This target is a bacterial protein annotated as a peptidase, and the chain studied may be one domain of it. The binder was an antibody Fv, a heavy-chain and a light-chain variable domain. Both the structures and the binding outcomes below came from a structure prediction model; no assay measured any of them. Residues are numbered sequentially along each chain.

Target sequence: MKSFRHKRLERFFATGNKRGIQAKHADRLRLILGRLNAAATPRDLGLPGLDLHELQGTRKGTWAVKVSGNWRIAFSFADKEAEHVDYEDYH

Starting binder: VH: EVQLVQSGAEVKKPGESLRISCKGSGYGSHKDWIEWVRQMPGKGLEWMGDIYLGSSYKTYSPSFQGHVTISADKSISTAYLQWSSLKASDTAMYYCARLDRKTSRYILYWGQGTLVTVSS VL: DIVMTQTPLSLPVTPGEPASISCKSSQSLFVPLMNMSTLTWYLQKPGQSPQLLIYWGSNRASGVPDRFSGSGSGTDFTLKISRVEAEDVGVYYCQNDFGSPPTFGQGTKLEIK

Predicted complex (target, then binder):
Amino acid sequence: MKSFRHKRLERFFATGNKRGIQAKHADRLRLILGRLNAAATPRDLGLPGLDLHELQGTRKGTWAVKVSGNWRIAFSFADKEAEHVDYEDYH
Amino acid sequence: EVQLVQSGAEVKKPGESLRISCKGSGYGSHKDWIEWVRQMPGKGLEWMGDIYLGSSYKTYSPSFQGHVTISADKSISTAYLQWSSLKASDTAMYYCARLDRKTSRYILYWGQGTLVTVSS
Amino acid sequence: DIVMTQTPLSLPVTPGEPASISCKSSQSLFVPLMNMSTLTWYLQKPGQSPQLLIYWGSNRASGVPDRFSGSGSGTDFTLKISRVEAEDVGVYYCQNDFGSPPTFGQGTKLEIK
Repeated sequence: MKSFRHKRLERFFATGNKRGIQAKHADRLRLILGRLNAAATPRDLGLPGLDLHELQGTRKGTWAVKVSGNWRIAFSFADKEAEHVDYEDYH
Repeated sequence: EVQLVQSGAEVKKPGESLRISCKGSGYGSHKDWIEWVRQMPGKGLEWMGDIYLGSSYKTYSPSFQGHVTISADKSISTAYLQWSSLKASDTAMYYCARLDRKTSRYILYWGQGTLVTVSS
Repeated sequence: DIVMTQTPLSLPVTPGEPASISCKSSQSLFVPLMNMSTLTWYLQKPGQSPQLLIYWGSNRASGVPDRFSGSGSGTDFTLKISRVEAEDVGVYYCQNDFGSPPTFGQGTKLEIK
């Protein structure tokens, strides 16, 4: 992955430190981030239960997958690598 | 039922341009991926690339990067495969395919194929 | 690119006998999030478009007879037909659906001898 927009998520991915993320999401986040780190296109996240979709309007070019409830991982792709990875409460 | 309907067979000469189409029927598909697969005469299947209909985000196999253009018109649920200058080696059957994102089970739908013949 | 290698490339069989096709990938196809390997099997009957048989290692597609089964994980996969019937004639392809690009094996032509 090239970059994160969410610093606590980046720390969690790098170290396993759960501070600043929802602890109940930790296992699922690790699996999603592991897949995203290996992905070369958004389609690689097109798996059952993830609800992969591209965001609309000013966020066109950003993709999202479901973590749990209203929580999402948002990302974009450049040079076959995920970037601007973020962790959002999706209202 | 979802069907993928491809444009008809083409007979072309080297150097000519061509665009073939793949239309999804039955319902809107702006969240669907369309894949293109080449099968040369007597040979196996080769993945060429894909396109997300919603945004025309696309990916190419390295073997086809720069040799073909994949595009889409989401308003009519249609994907396109095109060449600016055909070669005899482009003679093949071309299939499109679609992943059904609405089920918990993986289902792949294939078009009927478009035969492209390129000869002097 | 992930290379998919099928053996055998030609498989003559007697009706009623079992058949087995091997597919090996140059890299692991295992996806931890799904706890499955992203290996898919297709059949292309003579003169037809390909059709889905088995997805993600071992899941039969709708309408596929239970004499077809898929097994394996990681890099080594097998498609088995417990009793071959005349309608099973065609070319069988494995495909990695792990990442980009998805790649096909060379195909195995199953024929009645």

The site combined helical residues, including Leu31, Ile32, Arg35 and Arg43, with loop residues running from Gly46 to Glu54, and a strand residue, Trp63. It therefore offered greasy patches, positive charge and some acidic side chains.

In the starting model, heavy-chain Asp50 formed a salt bridge with target Arg43. Heavy-chain Trp33 packed against Arg43 and Trp63, Tyr52 against Trp63, and Tyr57 against Pro42 and Trp63, while Ser55 hydrogen-bonded to Glu54. On the light chain, Leu33 packed against target Leu31, Ile32, Leu47 and Leu50, Met34 against Leu47, and Trp56 against Pro48. This was the first current lead.

## Mutant 1: heavy-chain Asp50Gln/Gly54Ala, light-chain Trp56Val

Heavy-chain Asp50 held the salt bridge to target Arg43, Gly54 had no steady target contact, and light-chain Trp56 packed on Pro48. Following Asp50Gln/Gly54Ala/Trp56Val, this binder was predicted to bind the target more weakly, so the current lead stayed. Gln50 kept only a hydrogen bond to Arg43, Val56 lost the Pro48 contact, and the pose shifted. Losing a charge pair and an aromatic contact may both have mattered, but the edits were not separated.

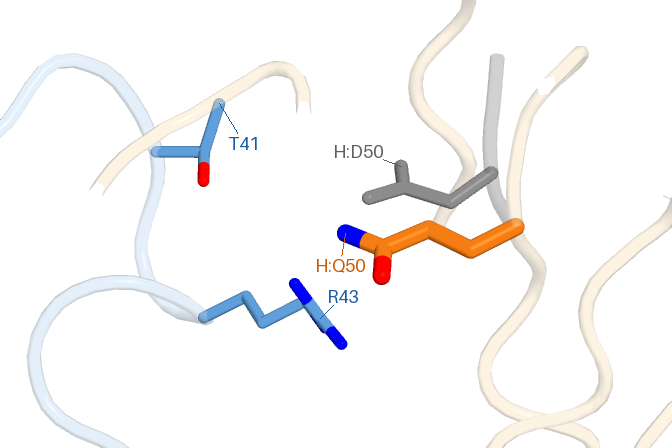
Heavy-chain Asp50Gln, with the old side chain in gray, the new one in orange, and target Thr41 and Arg43 in blue. Throughout, dashed lines are the polar contacts of just the one model drawn; some don't hold up in repeat predictions, and the text doesn't count them.

## Mutant 2: light-chain Leu33Phe

Light-chain Leu33 sat in CDR-L1 among target Leu31, Ile32, Leu47 and Leu50. It was the Leu33Phe variant whose binding was assessed here, and that binding was predicted to be weaker than the current lead's; Leu33 was kept. Phe33 still packed on Leu31, Leu47 and Leu50 but lost Ile32. The bulkier ring probably suited this pocket less well than leucine did.

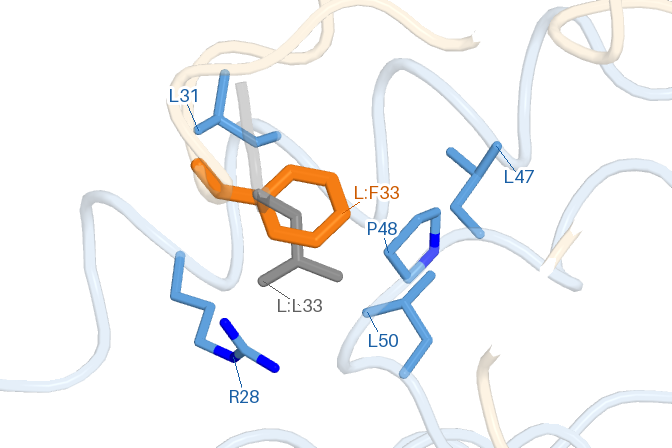
Light-chain Leu33Phe, with the old binder laid onto the new pose and target Arg28, Leu31, Leu47, Pro48 and Leu50 shown.

## Mutant 3: heavy-chain Ser55Asp

Heavy-chain Ser55, in CDR-H2, hydrogen-bonded to target Glu54. Ser55Asp was expected to weaken binding greatly, and the current lead was unchanged. The model gave no reliable placement for this variant, so its contacts could not be read. A likely reason is repulsion, since the edit set a negative charge near the negative Glu54.

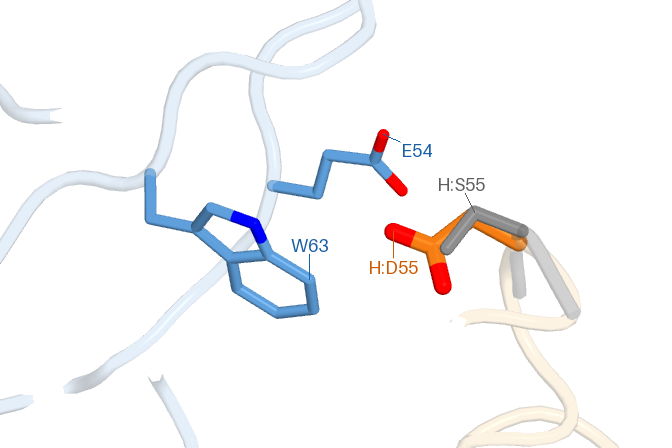
Heavy-chain Ser55Asp, with the variant laid onto the earlier design's pose and target Glu54 and Trp63 shown.

## Mutant 4: heavy-chain Gly54Phe/Ser55Arg, light-chain Ser100Arg

Heavy-chain Gly54 had no steady contact, Ser55 hydrogen-bonded to target Glu54, and light-chain Ser100 only grazed Asp44. Following Gly54Phe/Ser55Arg/Ser100Arg, this binder was predicted to bind the target more weakly, and none of the edits was carried forward.

Heavy-chain Phe54 packed on Glu54, and Arg55 formed a salt bridge with Glu54 while also packing on Lys60 and Gly61. Light-chain Arg100, however, packed on Arg43, a residue of like charge. The pose shifted: light-chain Leu33 lost Ile32 and Leu50, and Met34 lost Leu47. The new charge pair perhaps did not repay those greasy losses, though no single edit can be blamed.

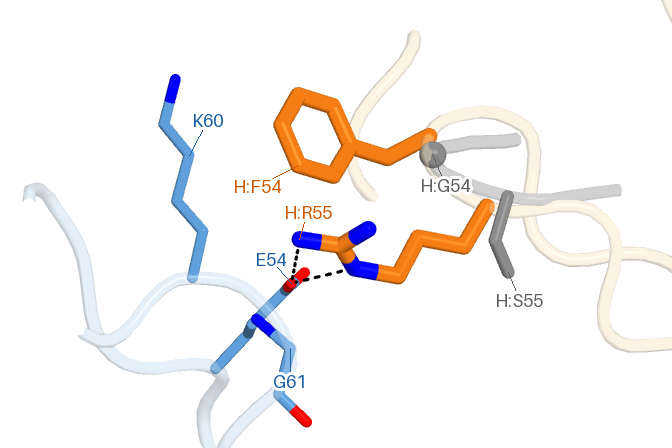
Heavy-chain Ser55Arg and Gly54Phe, with the old binder laid onto the new pose and target Glu54, Lys60 and Gly61 shown.

## Mutant 5: heavy-chain Tyr57Glu

Heavy-chain Tyr57, in CDR-H2, packed on target Pro42 and Trp63. It was the Tyr57Glu variant whose binding was assessed here, and that binding was predicted to be far weaker than the current lead's, so Tyr57 stayed. Again the model could not place the binder dependably. Glutamate lacks the aromatic ring that had faced Pro42 and Trp63, which probably explains much of the drop.

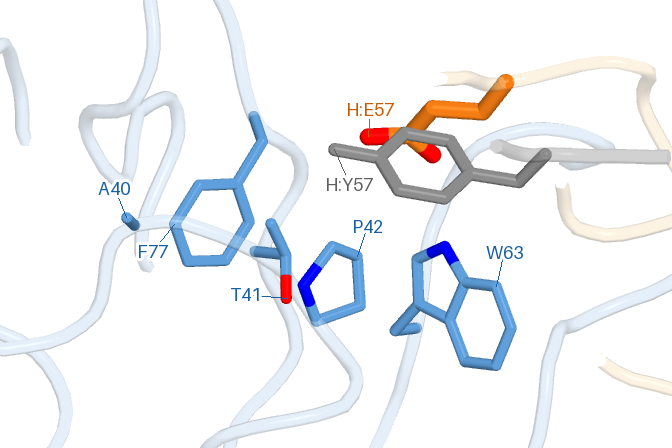
Heavy-chain Tyr57Glu, with target Ala40, Thr41, Pro42, Trp63 and Phe77 shown.

## Mutant 6: heavy-chain Trp33Tyr

Heavy-chain Trp33, in CDR-H1, packed on both target Arg43 and Trp63. Trp33Tyr was expected to weaken binding, and the current lead kept its tryptophan. Tyr33 still packed on Arg43 but no longer on Trp63. The pose moved, bringing heavy-chain Arg105 near Arg35 and Arg43, both of like charge, although Arg105 also hydrogen-bonded to the backbone of Arg43. The smaller aromatic surface is a plausible cause.

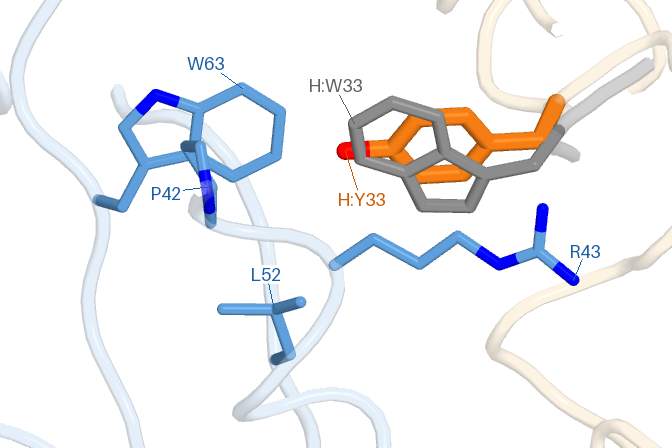
Heavy-chain Trp33Tyr, with target Pro42, Arg43, Leu52 and Trp63 shown.

## Mutant 7: heavy-chain Ser55Gly

This edit returned to heavy-chain Ser55 and its hydrogen bond to target Glu54. Following Ser55Gly, this binder was predicted to bind the target far more weakly, and serine was retained. No trustworthy pose emerged. Glycine has no side chain with which to make that hydrogen bond, a likely part of the loss.

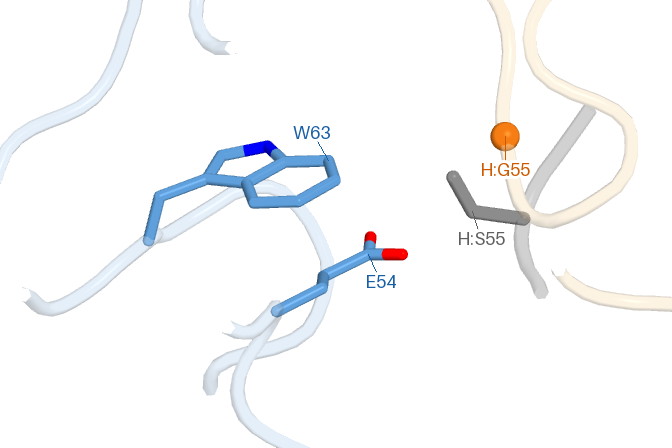
Heavy-chain Ser55Gly, with target Glu54 and Trp63 shown.

## Mutant 8: light-chain Pro32Asp

Light-chain Pro32, in CDR-L1, made only slight contact with target Leu31. It was the Pro32Asp variant whose binding was assessed here, and that binding was predicted to be on par with the current lead's; the edit was not adopted. Asp32 packed more fully on Leu31, but a charged residue probably gains little from a greasy neighbor.

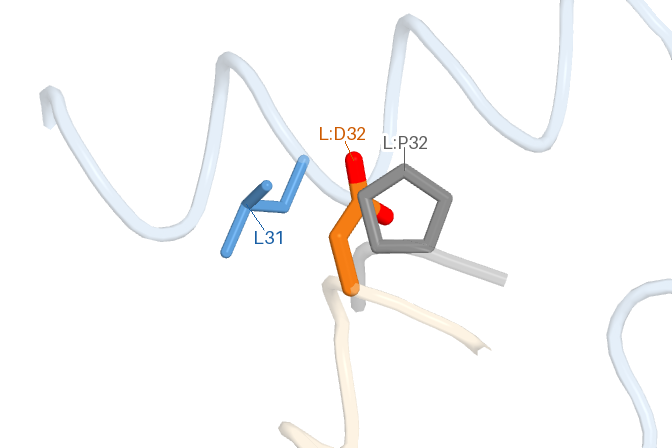
Light-chain Pro32Asp, with target Leu31 shown.

## Mutant 9: light-chain Phe98Pro

Light-chain Phe98, in CDR-L3, lightly touched target Arg35. Phe98Pro was expected to improve binding, and it became the current lead. Pro98 itself made only slight contacts, with Arg35 and Leu47. Elsewhere on the light chain, Met34 gained packing on Pro48 and Trp56 gained packing on Leu47. These added nonpolar contacts may account for the improvement.

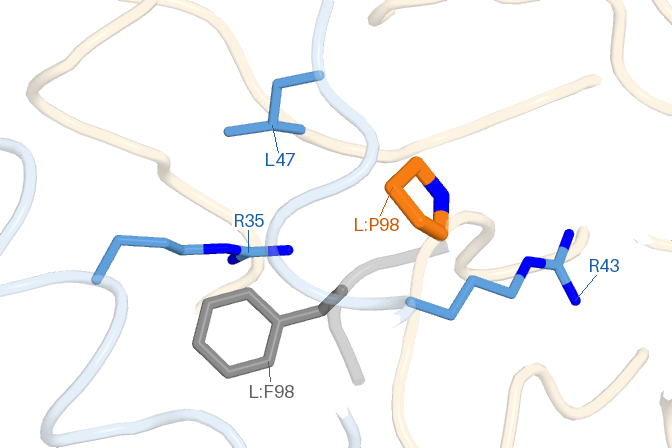
Light-chain Phe98Pro, with the old binder laid onto the new pose and target Arg35, Arg43 and Leu47 shown.

## Mutant 10: heavy-chain Ser55Ala

In the new lead, heavy-chain Ser55 still hydrogen-bonded to target Glu54. Following Ser55Ala, this binder was predicted to bind the target more weakly, so the edit was dropped. Ala55 had no steady target contact. Heavy-chain Tyr52 picked up a hydrogen bond to Glu54 and Tyr57 packed on Phe77, yet Lys74 came close to the like-charged Lys60. Loss of the serine hydroxyl is the simplest explanation.

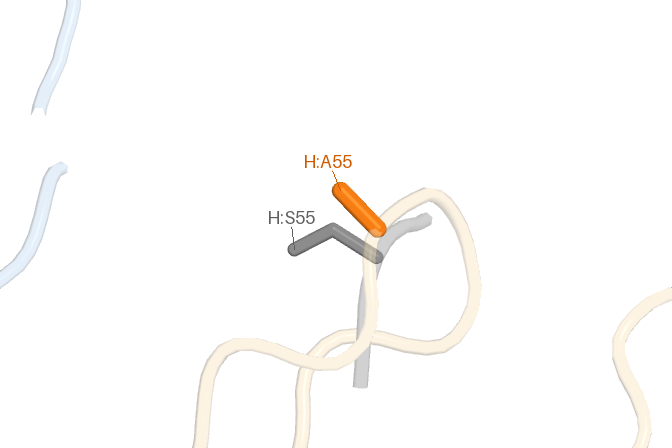
Heavy-chain Ser55Ala, with the old binder laid onto the new pose and no target residue close enough to be drawn.

## Mutant 11: heavy-chain Leu99Phe

Heavy-chain Leu99, in CDR-H3, had no steady target contact. It was the Leu99Phe variant whose binding was assessed here, and that binding was predicted to be on par with the current lead's, which remained in place. Phe99 just reached target Arg43, probably too slight a contact to matter.

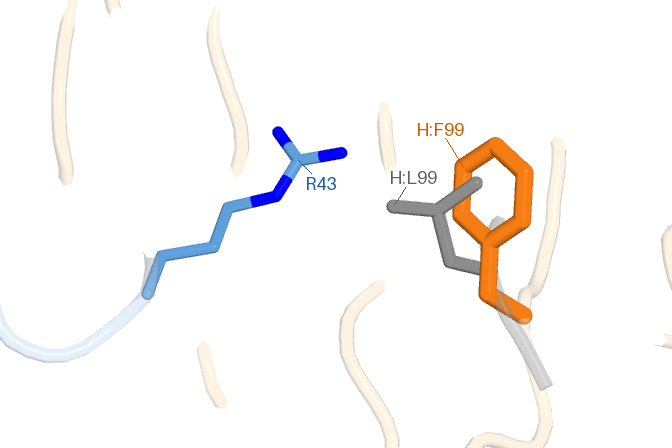
Heavy-chain Leu99Phe, with target Arg43 shown.

## Mutant 12: light-chain Met34Ile

Light-chain Met34 packed on target Leu47 and Pro48. Met34Ile was expected to leave binding as it was, and methionine stayed in the lead. Ile34 packed on the same two residues, and light-chain Pro98 gained packing on Leu47. One nonpolar side chain seems to have substituted for another.

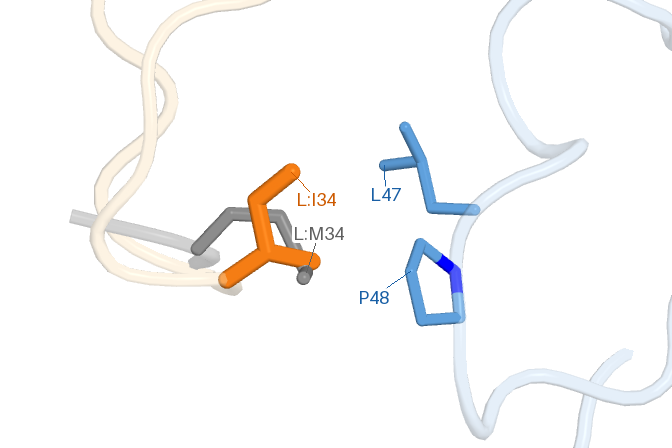
Light-chain Met34Ile, with target Leu47 and Pro48 shown.

## Mutant 13: heavy-chain Thr103Phe

Heavy-chain Thr103, in CDR-H3, made a faint contact with target Pro48. Following Thr103Phe, this binder was predicted to bind the target as strongly as before, and the lead was unchanged. Phe103 had no steady target contact, so the larger ring apparently found nothing to pack against.

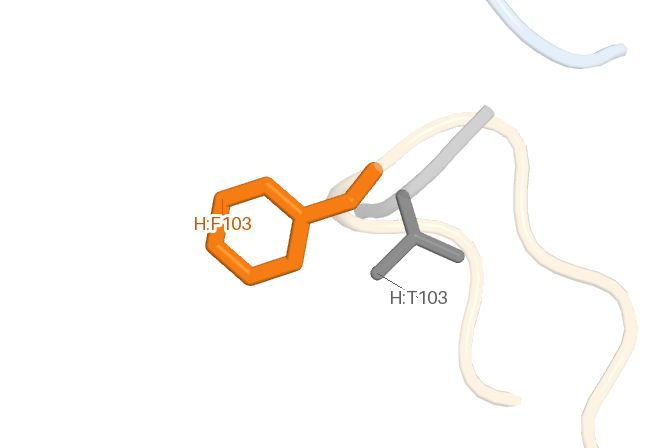
Heavy-chain Thr103Phe, with no target residue close enough to be drawn.

## Mutant 14: light-chain Gly99Arg

Light-chain Gly99, in CDR-L3, just touched target Asp44. It was the Gly99Arg variant whose binding was assessed here, and that binding was predicted to be stronger than the current lead's, so Arg99 was carried forward.

Arg99 packed on Asp44, whose opposite charge probably favored it. On the heavy chain, Thr103 packed on Pro48 and the Ser104 backbone hydrogen-bonded to Arg43, while Arg101 lost Gly46. Light-chain Trp56 lost Leu47.

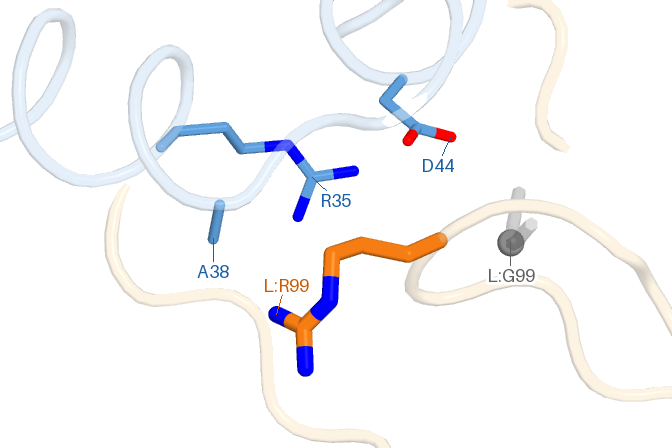
Light-chain Gly99Arg, with target Arg35, Ala38 and Asp44 shown.

## Mutant 15: heavy-chain Lys102Asn, light-chain Thr38Ala/Pro98Phe

Heavy-chain Lys102 brushed target Leu47 and Pro48. Light-chain Thr38 had no steady contact, and the backbone of Pro98 hydrogen-bonded to Arg35. The last of these edits restored the starting residue. Lys102Asn/Thr38Ala/Pro98Phe was expected to improve binding, and all three edits entered the current lead.

Asn102 packed on Asp51 and hydrogen-bonded to the backbone of Leu52. Ala38 still made no steady contact, and Phe98 kept the backbone hydrogen bond to Arg35. Heavy-chain Arg101 regained Gly46, though Leu99, Thr103 and Ser104 lost contacts. Asn102's new polar contacts may have helped, but the shares of the three edits are unknown.

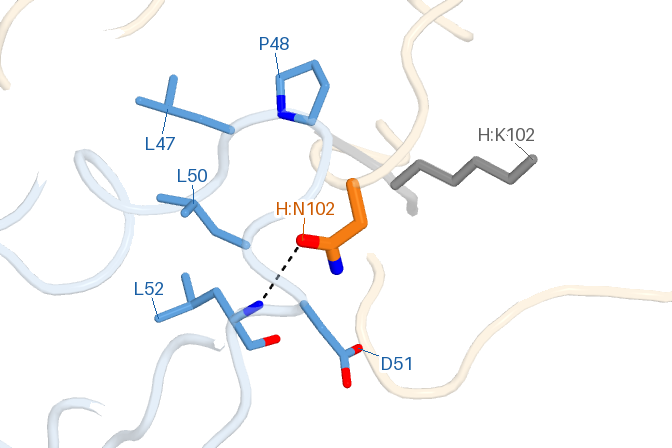
Heavy-chain Lys102Asn, with target Leu47, Pro48, Leu50, Asp51 and Leu52 shown.

## Mutant 16: light-chain Arg99Trp

In the current lead, light-chain Arg99 hydrogen-bonded to the backbones of target Ala38 and Ala39 and packed on Ala40. Following Arg99Trp, this binder was predicted to bind the target more weakly, and arginine was kept. Trp99 packed on Arg35, Ala38, Ala39 and Asp44, and light-chain Trp56 gained Pro48. The hydrogen bonds from position 99 were gone, however, as was heavy-chain Arg101's bond to the Gly46 backbone. Broad packing probably did not replace them.

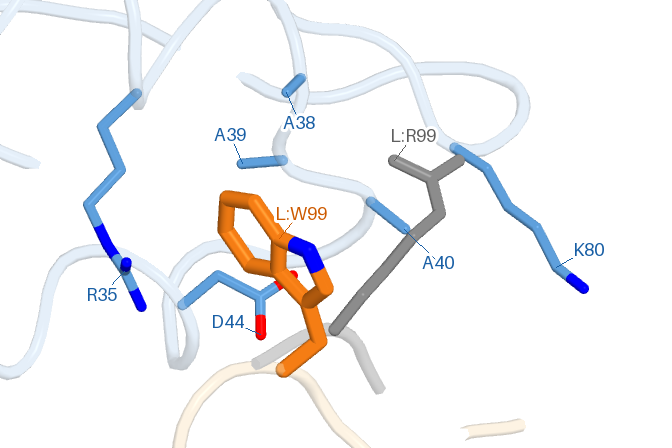
Light-chain Arg99Trp, with target Arg35, Ala38, Ala39, Ala40, Asp44 and Lys80 shown.

## The final design

The best design overall was the lead from mutant 15. It differed from the start by heavy-chain Lys102Asn and light-chain Thr38Ala and Gly99Arg, and its predicted binding was far stronger than the starting binder's.

Final binder: VH: EVQLVQSGAEVKKPGESLRISCKGSGYGSHKDWIEWVRQMPGKGLEWMGDIYLGSSYKTYSPSFQGHVTISADKSISTAYLQWSSLKASDTAMYYCARLDRNTSRYILYWGQGTLVTVSS VL: DIVMTQTPLSLPVTPGEPASISCKSSQSLFVPLMNMSALTWYLQKPGQSPQLLIYWGSNRASGVPDRFSGSGSGTDFTLKISRVEAEDVGVYYCQNDFRSPPTFGQGTKLEIK

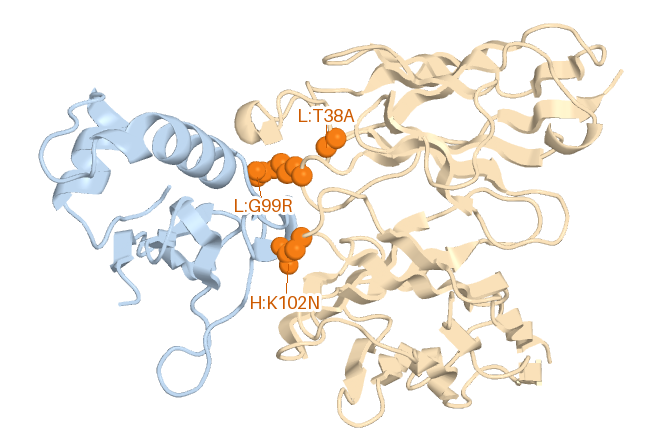
The whole final complex, with the target in pale blue, the binder in pale orange, and the side chains that differ from the start as orange spheres.

## What this target wants from a binder

The predictions favored aromatic side chains facing target Trp63. Heavy-chain Trp33 outperformed tyrosine, and Tyr57 could not be exchanged for glutamate without a large predicted loss. Heavy-chain Tyr52 also packed there, but was never varied.

Target Arg43 called for negative charge. In the final model, heavy-chain Glu35 and Asp50 and light-chain Asp97 all formed salt bridges with it. Support from the mutants is weaker, because Asp50Gln was tried only alongside other edits.

Near target Glu54, heavy-chain position 55 favored a small side chain with a hydroxyl. Alanine was worse, while glycine and aspartate were far worse. Arginine appeared only in a weaker combination, so its own effect is unsettled.

Around target Leu31, Ile32, Leu47, Leu50 and Pro48, the light chain needed nonpolar side chains of suitable size. Leucine was preferred to phenylalanine at position 33, whereas methionine and isoleucine were equivalent at 34.

At light-chain position 99, arginine was favored over both glycine and tryptophan. Heavy-chain Asn102 looked promising beside Asp51 and Leu52, but it was not tested alone. Light-chain position 98 remains open, since proline helped in one background and phenylalanine returned within a better combination.

The predictions advise against placing negative charge beside Glu54 or against Trp63, and against trimming the aromatic residues there. Larger side chains at heavy-chain positions 99 and 103 brought no predicted gain.